Q: What is the target?

A: It is a bacterial protein containing a type-2 cupin domain, and the binder is a nanobody. All structures and binding changes here come from computation, with nothing measured in the lab.

Q: The target sequence is: MEIRRADSRPSSKGPDEYFTGSVRIDPLIEAPDPARVRASSVTFEPGARTAWHTHPLGQTLIVTAGRGWVQEWGGPKKEIGPGDVVWIPPGVKHWHGATSTTQMTHIAIQEAFEGKAVEWLEKVSDEEYDA

The starting nanobody is: QVQLVESGGGLVQSGDSLRLSCTASGRISGIYRMGWYRQAPGKRRELVADIYNNGSTFYADSVKGRFTISRDNTKDTVYLQMNSLKPEDTAVYYCNAYVIFLEYDYWGKGTQVTVSS

Predicted starting complex, target first:
Amino acid sequence: MEIRRADSRPSSKGPDEYFTGSVRIDPLIEAPDPARVRASSVTFEPGARTAWHTHPLGQTLIVTAGRGWVQEWGGPKKEIGPGDVVWIPPGVKHWHGATSTTQMTHIAIQEAFEGKAVEWLEKVSDEEYDA
Amino acid sequence: QVQLVESGGGLVQSGDSLRLSCTASGRISGIYRMGWYRQAPGKRRELVADIYNNGSTFYADSVKGRFTISRDNTKDTVYLQMNSLKPEDTAVYYCNAYVIFLEYDYWGKGTQVTVSS
Repeated sequence: MEIRRADSRPSSKGPDEYFTGSVRIDPLIEAPDPARVRASSVTFEPGARTAWHTHPLGQTLIVTAGRGWVQEWGGPKKEIGPGDVVWIPPGVKHWHGATSTTQMTHIAIQEAFEGKAVEWLEKVSDEEYDA
Repeated sequence: QVQLVESGGGLVQSGDSLRLSCTASGRISGIYRMGWYRQAPGKRRELVADIYNNGSTFYADSVKGRFTISRDNTKDTVYLQMNSLKPEDTAVYYCNAYVIFLEYDYWGKGTQVTVSS
């Protein structure tokens, strides 16, 4: 059994390659084989968001604070708020982030498949974000 | 493709020390955590120790006080100093590096450590 204390795990800044705006990533678990779970708490400043991306085994988002957006490719942008749970199926191209006026924090949970839990695609333009 | 390369394994006697090292074959951007896992025959791979990019460390209870993990801050290299080795420390030791934004683990091929009584 491992207890990783909250003050022992460093934060990381979301890199500009995969994020727009200011994003803070607080990793929670990166379980080794045979477990596959990857989880982080992710905080988006207003207007900040991920690039378009997929997860080979899907993604669960659990909103813990603030208000944000989630959108599947070809679908409408949908607002999410505290306590909401989002399931994105395997291979579904999507993005998520904060609203333009409010910070948003969510837990992201995904599973590694053959060592990889995410495939990053193109960035979400301001036009796509504002649409 | 970048790979992790372990060295320093071998056959030693109970009470001896060994130092493992692990170096990436190229640069890995965005390493959040590096560490060591081990697997004995018929057992699951288990965490031994790891070190975060800020220098914070974590040790399995079975090695606490005997093993020390350290990292070279100028390159993608991690070390495991193993003191007071016991027969139950016999395993293949695997180096691991986790890249947070890719959510990806790099693994070495492992180095054998054998501790005879």

Where do they meet?

A: The modelled site is mostly loops and strands. The nanobody's CDR1 and CDR2 loops lie against the target's Arg4, Pro10 and Pro27, while CDR3 reaches the target's Pro15, Tyr18, Arg38, Gln110 and Trp120. Numbering is sequential along each chain, not by an antibody scheme. Substitutions are always in the binder and are judged against the working design, the best so far.

Q: Is predicted binding enhanced by Arg33Ser + Tyr98Val + Glu103Gln + Tyr104Glu?

A: No, greatly diminished. In CDR1, Ser33 loses arginine's salt bridge to the target's Glu30. In CDR3, Val98 still touches that glutamate but no longer reaches the target's Arg38. Gln103 adds a backbone hydrogen bond to the target's Ala117, and Glu104 pairs with its Lys116. The losses plausibly outweigh these gains, though no single substitution can be blamed.

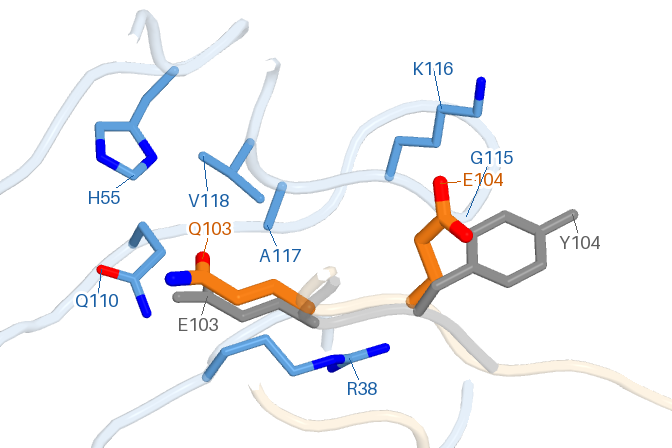
Glu103Gln and Tyr104Glu near the target's Gln110, Lys116 and Ala117, with old side chains gray, new ones orange and target residues blue. In every panel, a dashed line is a polar contact in that particular model; some don't hold up in repeat predictions, and the text doesn't count them.

Q: Does Phe101Asp raise, lower or preserve predicted binding?

A: It preserves it. Aspartate at this CDR3 position still contacts the target's Pro15 and Tyr18 and keeps the hydrogen bond to its Trp120, which uses the binder's backbone and needs no ring. The binder's Arg27 also gains a salt bridge to the target's Glu17. With no advantage, the starting design stays.

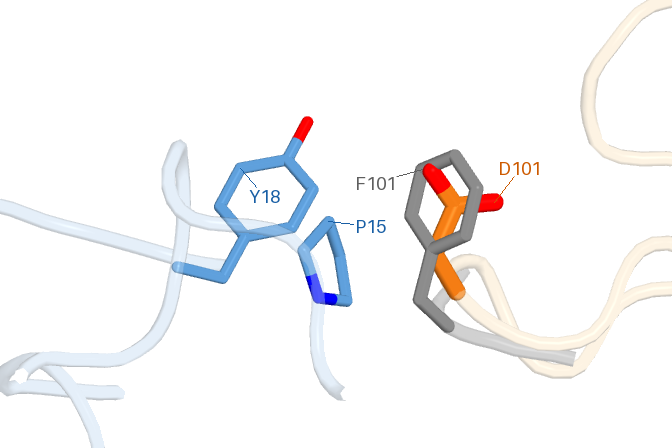
Phe101Asp beside the target's Pro15 and Tyr18.

Q: True or false: Gly30Tyr strengthens predicted binding.

A: True, it improves. This CDR1 glycine has no stable contact, whereas tyrosine rests against the target's Pro15 and hydrogen bonds to its Glu17. Aromatic rings sit well on proline, so covering that surface probably helps. The binder's Arg27 also pairs with the target's Glu17, and its Phe101 gains contact with the target's Gly14. Tyr30 enters the working design.

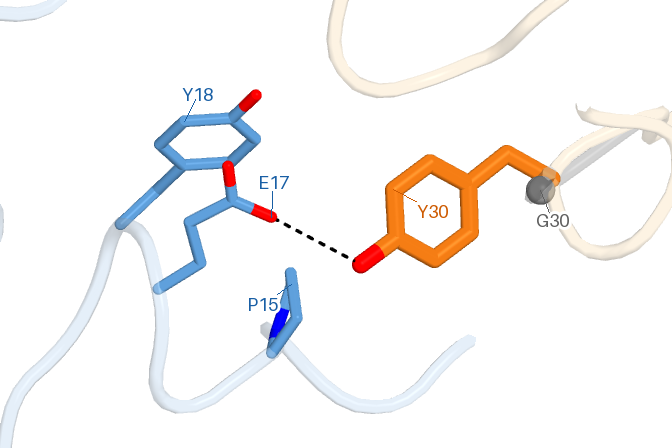
Gly30Tyr with the target's Pro15, Glu17 and Tyr18.

Q: How does Ser29Asp, next door, change predicted binding?

A: It leaves it as is. Neither side chain makes a lasting contact with the target, so the new charge apparently has no partner. Ser29 stays.

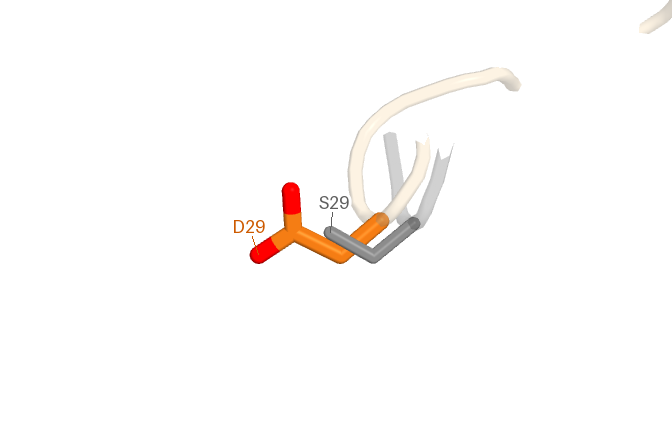
Ser29Asp, with no target residue close enough to draw.

Q: Is the interaction likely to be reinforced by Tyr32Phe + Tyr52Arg + Phe58Val + Phe101Thr?

A: No, it is predicted to be badly undermined. The variant has no reliable placement, so only the old contacts can guide us. Phenylalanine lacks the hydroxyl with which the binder's Tyr32 bonds to the backbone of the target's Pro10. In CDR2, arginine replaces a hydrogen-bond partner of the target's Arg4 with a like charge, and valine removes a ring lying on that arginine. Threonine is also much smaller than the binder's Phe101. Any of these could contribute.

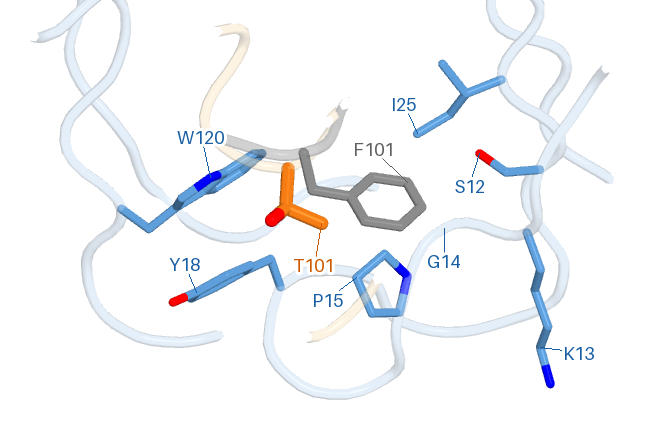
Phe101Thr among the target's Ser12, Pro15, Tyr18, Ile25 and Trp120.

Q: Would Arg27Lys + Arg33His + Tyr52His + Phe101Arg disrupt binding?

A: Yes, severely, by prediction. Again the docking is too uncertain to give new contacts. The substitutions alter both binder arginines that pair with the target's Glu17 and Glu30, along with the rings lying on its Pro10 and Pro15. Their effects cannot be separated, and none is kept.

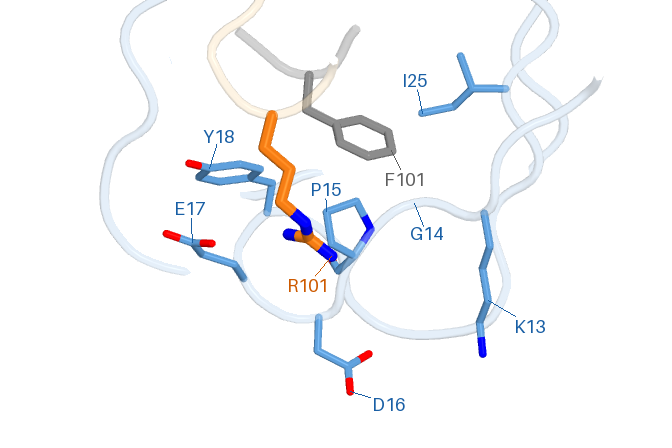
Phe101Arg, with the variant laid onto the earlier design's pose, near the target's Pro15, Glu17 and Tyr18.

Q: Is predicted binding enhanced by Ser56Asn?

A: Yes, enhanced. Serine at this CDR2 position touches the target's Ser8 and hydrogen bonds to its backbone. Asparagine keeps that bond but adds no contact, so the contacts leave the gain unexplained. Asn56 joins Tyr30 in the working design.

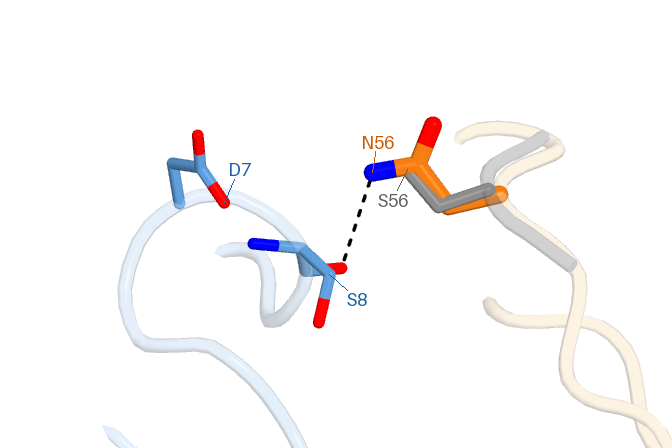
Ser56Asn beside the target's Asp7 and Ser8.

Q: Does Tyr32Glu raise, lower or preserve predicted binding?

A: It lowers it sharply. This CDR1 tyrosine lies against the target's Pro10 and Pro27 and hydrogen bonds to the Pro10 backbone. Glutamate loses all of that and only grazes the target's Ser12. A carboxylate probably suits the proline surfaces poorly, and it cannot donate a hydrogen bond. A new contact between the binder's Glu103 and the target's Arg38 does not compensate, and Tyr32 stays.

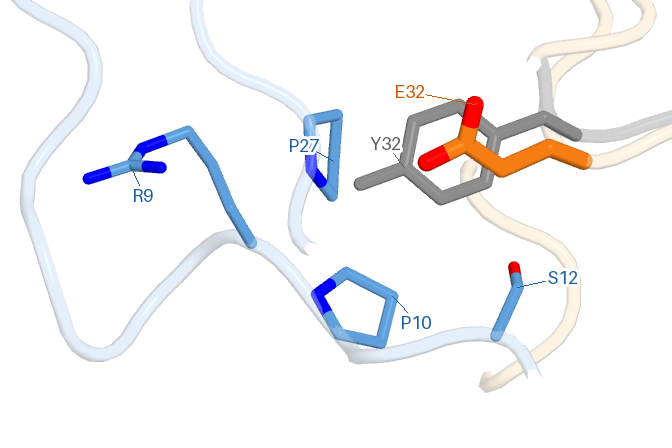
Tyr32Glu with the target's Pro10, Ser12 and Pro27.

Q: True or false: Arg27His strengthens predicted binding.

A: False; it is essentially unchanged. Histidine gives up this CDR1 position's salt bridge to the target's Glu17 and finds no replacement. The bridge therefore seems to contribute little, as is common for charge pairs exposed to water. Arg27 remains.

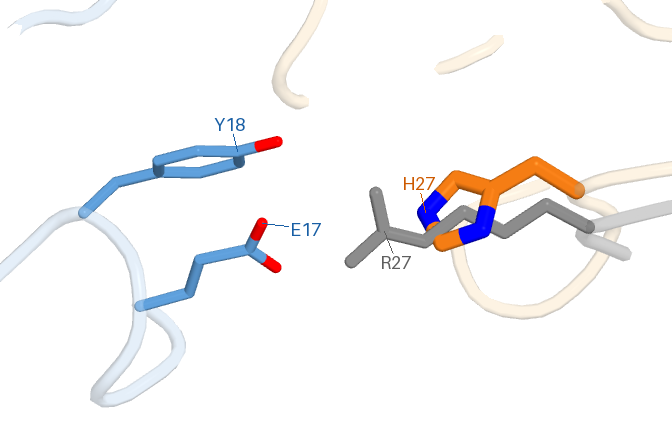
Arg27His near the target's Glu17 and Tyr18.

Q: How does Tyr30Asn + Asn54Gln + Asn56Tyr + Tyr104Leu change predicted binding?

A: It erodes it heavily. Asn30 loses the ring's contacts with the target's Pro15 and Glu17, and the binder's Arg27 loses its salt bridge. Tyr56 lies against the target's Ser8 and Pro10 but gives up the hydrogen bond. Gln54 adds a bond to the backbone of the target's Ser11, and Leu104 keeps tyrosine's contacts. Replacing both earlier improvements is a plausible cause, though this trial cannot isolate it. The set is dropped.

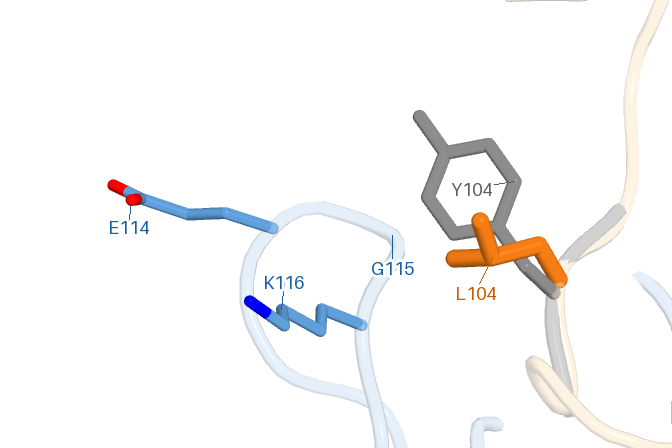
Tyr104Leu beside the target's Glu114, Gly115 and Lys116.

Q: Is the interaction likely to be reinforced by Ile100Leu?

A: No, it is likely left as is. Both hydrophobic side chains let CDR3 rest on the target's Ile25 and Pro27. The binder's Phe101 loses touch with the target's Ser12 and Lys13 at no evident cost. Ile100 is retained.

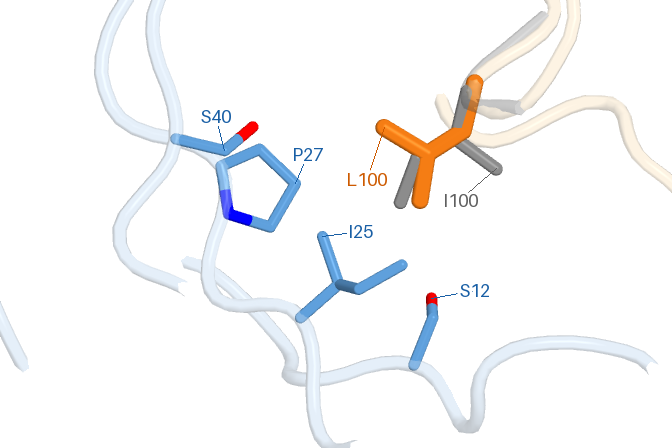
Ile100Leu against the target's Ile25 and Pro27.

Q: Would Ile28Thr + Tyr30Trp + Arg33Lys + Tyr104Ala disrupt binding?

A: No, it enhances predicted binding. Trp30 trades tyrosine's hydrogen bond for broader contact across the target's Pro15, Glu17 and Tyr18. Lys33 forms a salt bridge to the target's Glu30, which arginine merely touches in the working design, though it too sits near the like charge of the target's Arg4. Thr28, like isoleucine, has no settled contact, and Ala104 only brushes the target's Gly115, leaving its Lys116. The credit belongs to the set, and all four carry forward.

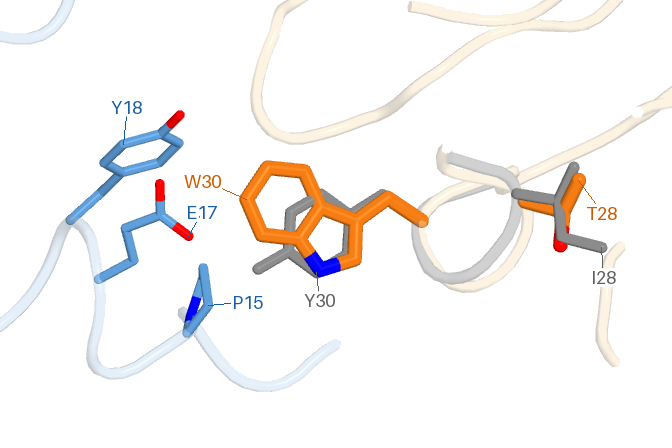
Tyr30Trp and Ile28Thr, shown with the target's Pro15, Glu17 and Tyr18.

Q: Is predicted binding enhanced by Tyr52Asn?

A: No, greatly diminished. This CDR2 tyrosine hydrogen bonds to the target's Arg4 and lies along its Arg9 and Pro10. Asparagine keeps the proline contact but loses both arginines. It bonds to the backbone of the target's Ser8, while the binder's Asn56 loses its own bond there. Tyrosine's reach and flat face both seem to matter, and it stays.

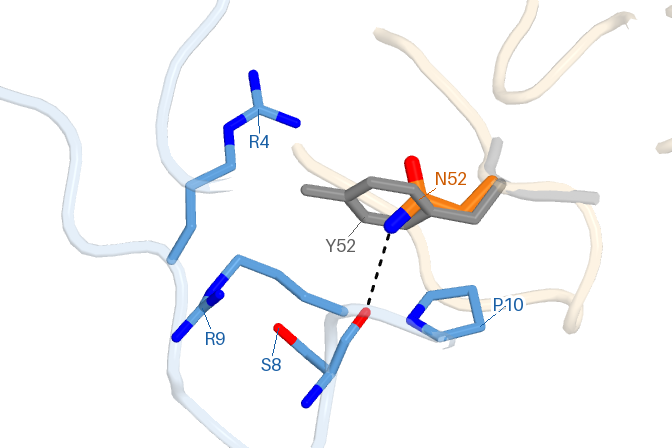
Tyr52Asn among the target's Arg4, Ser8, Arg9 and Pro10.

Q: Does reverting with Trp30Tyr raise, lower or preserve predicted binding?

A: It preserves it. Tyrosine stays on the target's Pro15 and regains the hydrogen bond to its Glu17, while losing its Tyr18. The binder's Glu103 also slips off the target's Val118. Either ring appears adequate, so tryptophan alone probably does not explain the earlier four-substitution gain. Trp30 stays.

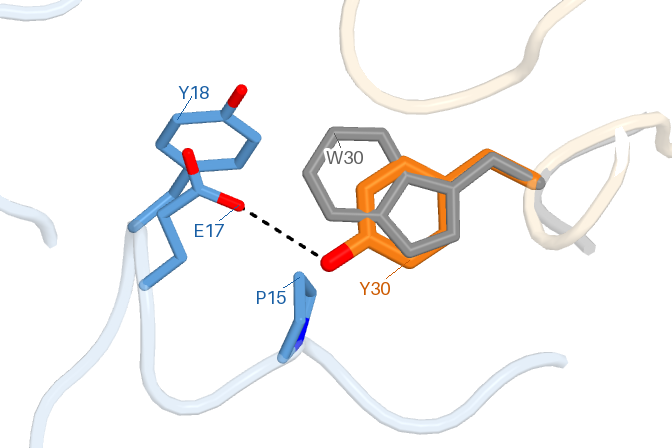
Trp30Tyr with the target's Pro15, Glu17 and Tyr18.

Q: True or false: Trp30Leu + Lys33Arg + Asn56Ser + Ala104Arg strengthens predicted binding.

A: False; it gets much weaker. Leu30 finds no stable contact, and Ser56 just skims the target's Ser8 without asparagine's hydrogen bond. Arg33 keeps the salt bridge to the target's Glu30, and Arg104 touches its Gly115. The losses at binder positions 30 and 56 are the likeliest causes, but neither is isolated. The working design stands.

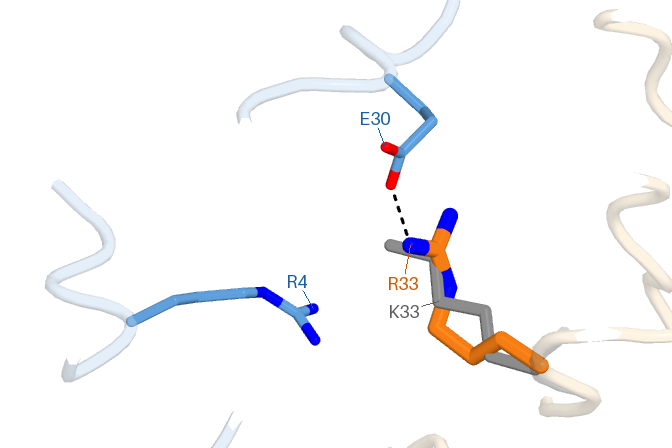
Lys33Arg near the target's Arg4 and Glu30.

Q: How does Tyr32Trp + Tyr52Trp + Phe101Leu + Asp105Tyr change predicted binding?

A: It erodes it substantially. Trp32 loses both target prolines and the hydrogen bond, and Trp52 keeps only the target's Pro10. Leu101 holds the backbone bond to the target's Trp120 but covers less surface. In CDR3, Tyr105 exchanges a salt bridge with the target's Arg38 for contacts with its Glu30 and Pro32. The blame cannot be divided, but the contacts suggest that a larger ring does not reproduce tyrosine's fit. None is kept.

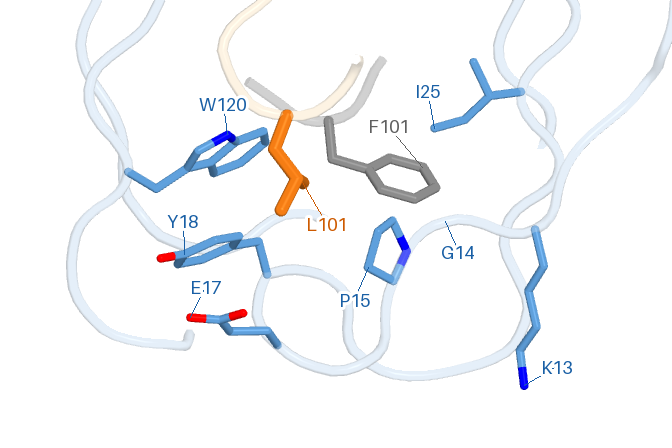
Phe101Leu beside the target's Pro15, Tyr18, Ile25 and Trp120.

Q: Which design is best overall?

A: The one carrying Ile28Thr + Gly30Trp + Arg33Lys + Ser56Asn + Tyr104Ala. Its predicted binding is far better than the start's, and its interface is modelled with confidence. Its sequence is: QVQLVESGGGLVQSGDSLRLSCTASGRTSWIYKMGWYRQAPGKRRELVADIYNNGNTFYADSVKGRFTISRDNTKDTVYLQMNSLKPEDTAVYYCNAYVIFLEADYWGKGTQVTVSS

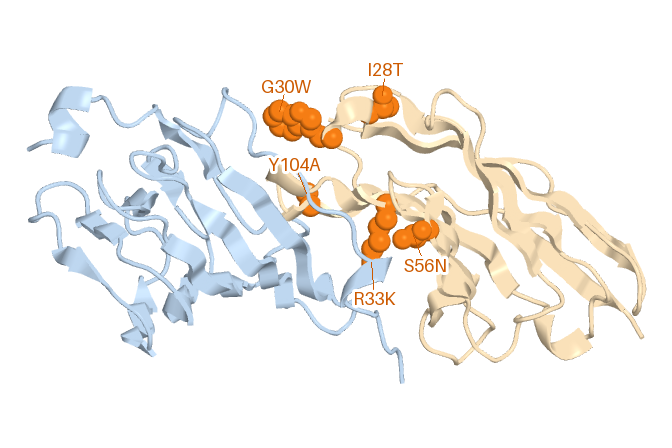
The whole final complex, with the target pale blue, the binder pale orange and side chains that differ from the start as orange spheres.

Q: What does this target want from a binder?

A: The predictions favor aromatic rings on its prolines. The clearest cases are the binder's Tyr32, on the target's Pro10 and Pro27, and the binder's Tyr52, on the target's Pro10 and bonded to its Arg4. They also favor tyrosine or tryptophan at binder position 30, covering the target's Pro15, and asparagine at 56, bonded to the backbone of the target's Ser8.

The best model pairs the binder's Lys33, Asp50 and Asp105 with the target's Glu30, Arg4 and Arg38, respectively, though none of these bridges is tested alone. Binder position 100 accepts isoleucine or leucine, 101 tolerates aspartate in the starting design with its backbone bond intact, and 27 and 29 show some freedom.

The predictions argue against trading the binder's Tyr32 or Tyr52 for smaller polar side chains and, less directly, against enlarging them or removing the ring at position 30. New contacts elsewhere do not make up for those losses in any variant here.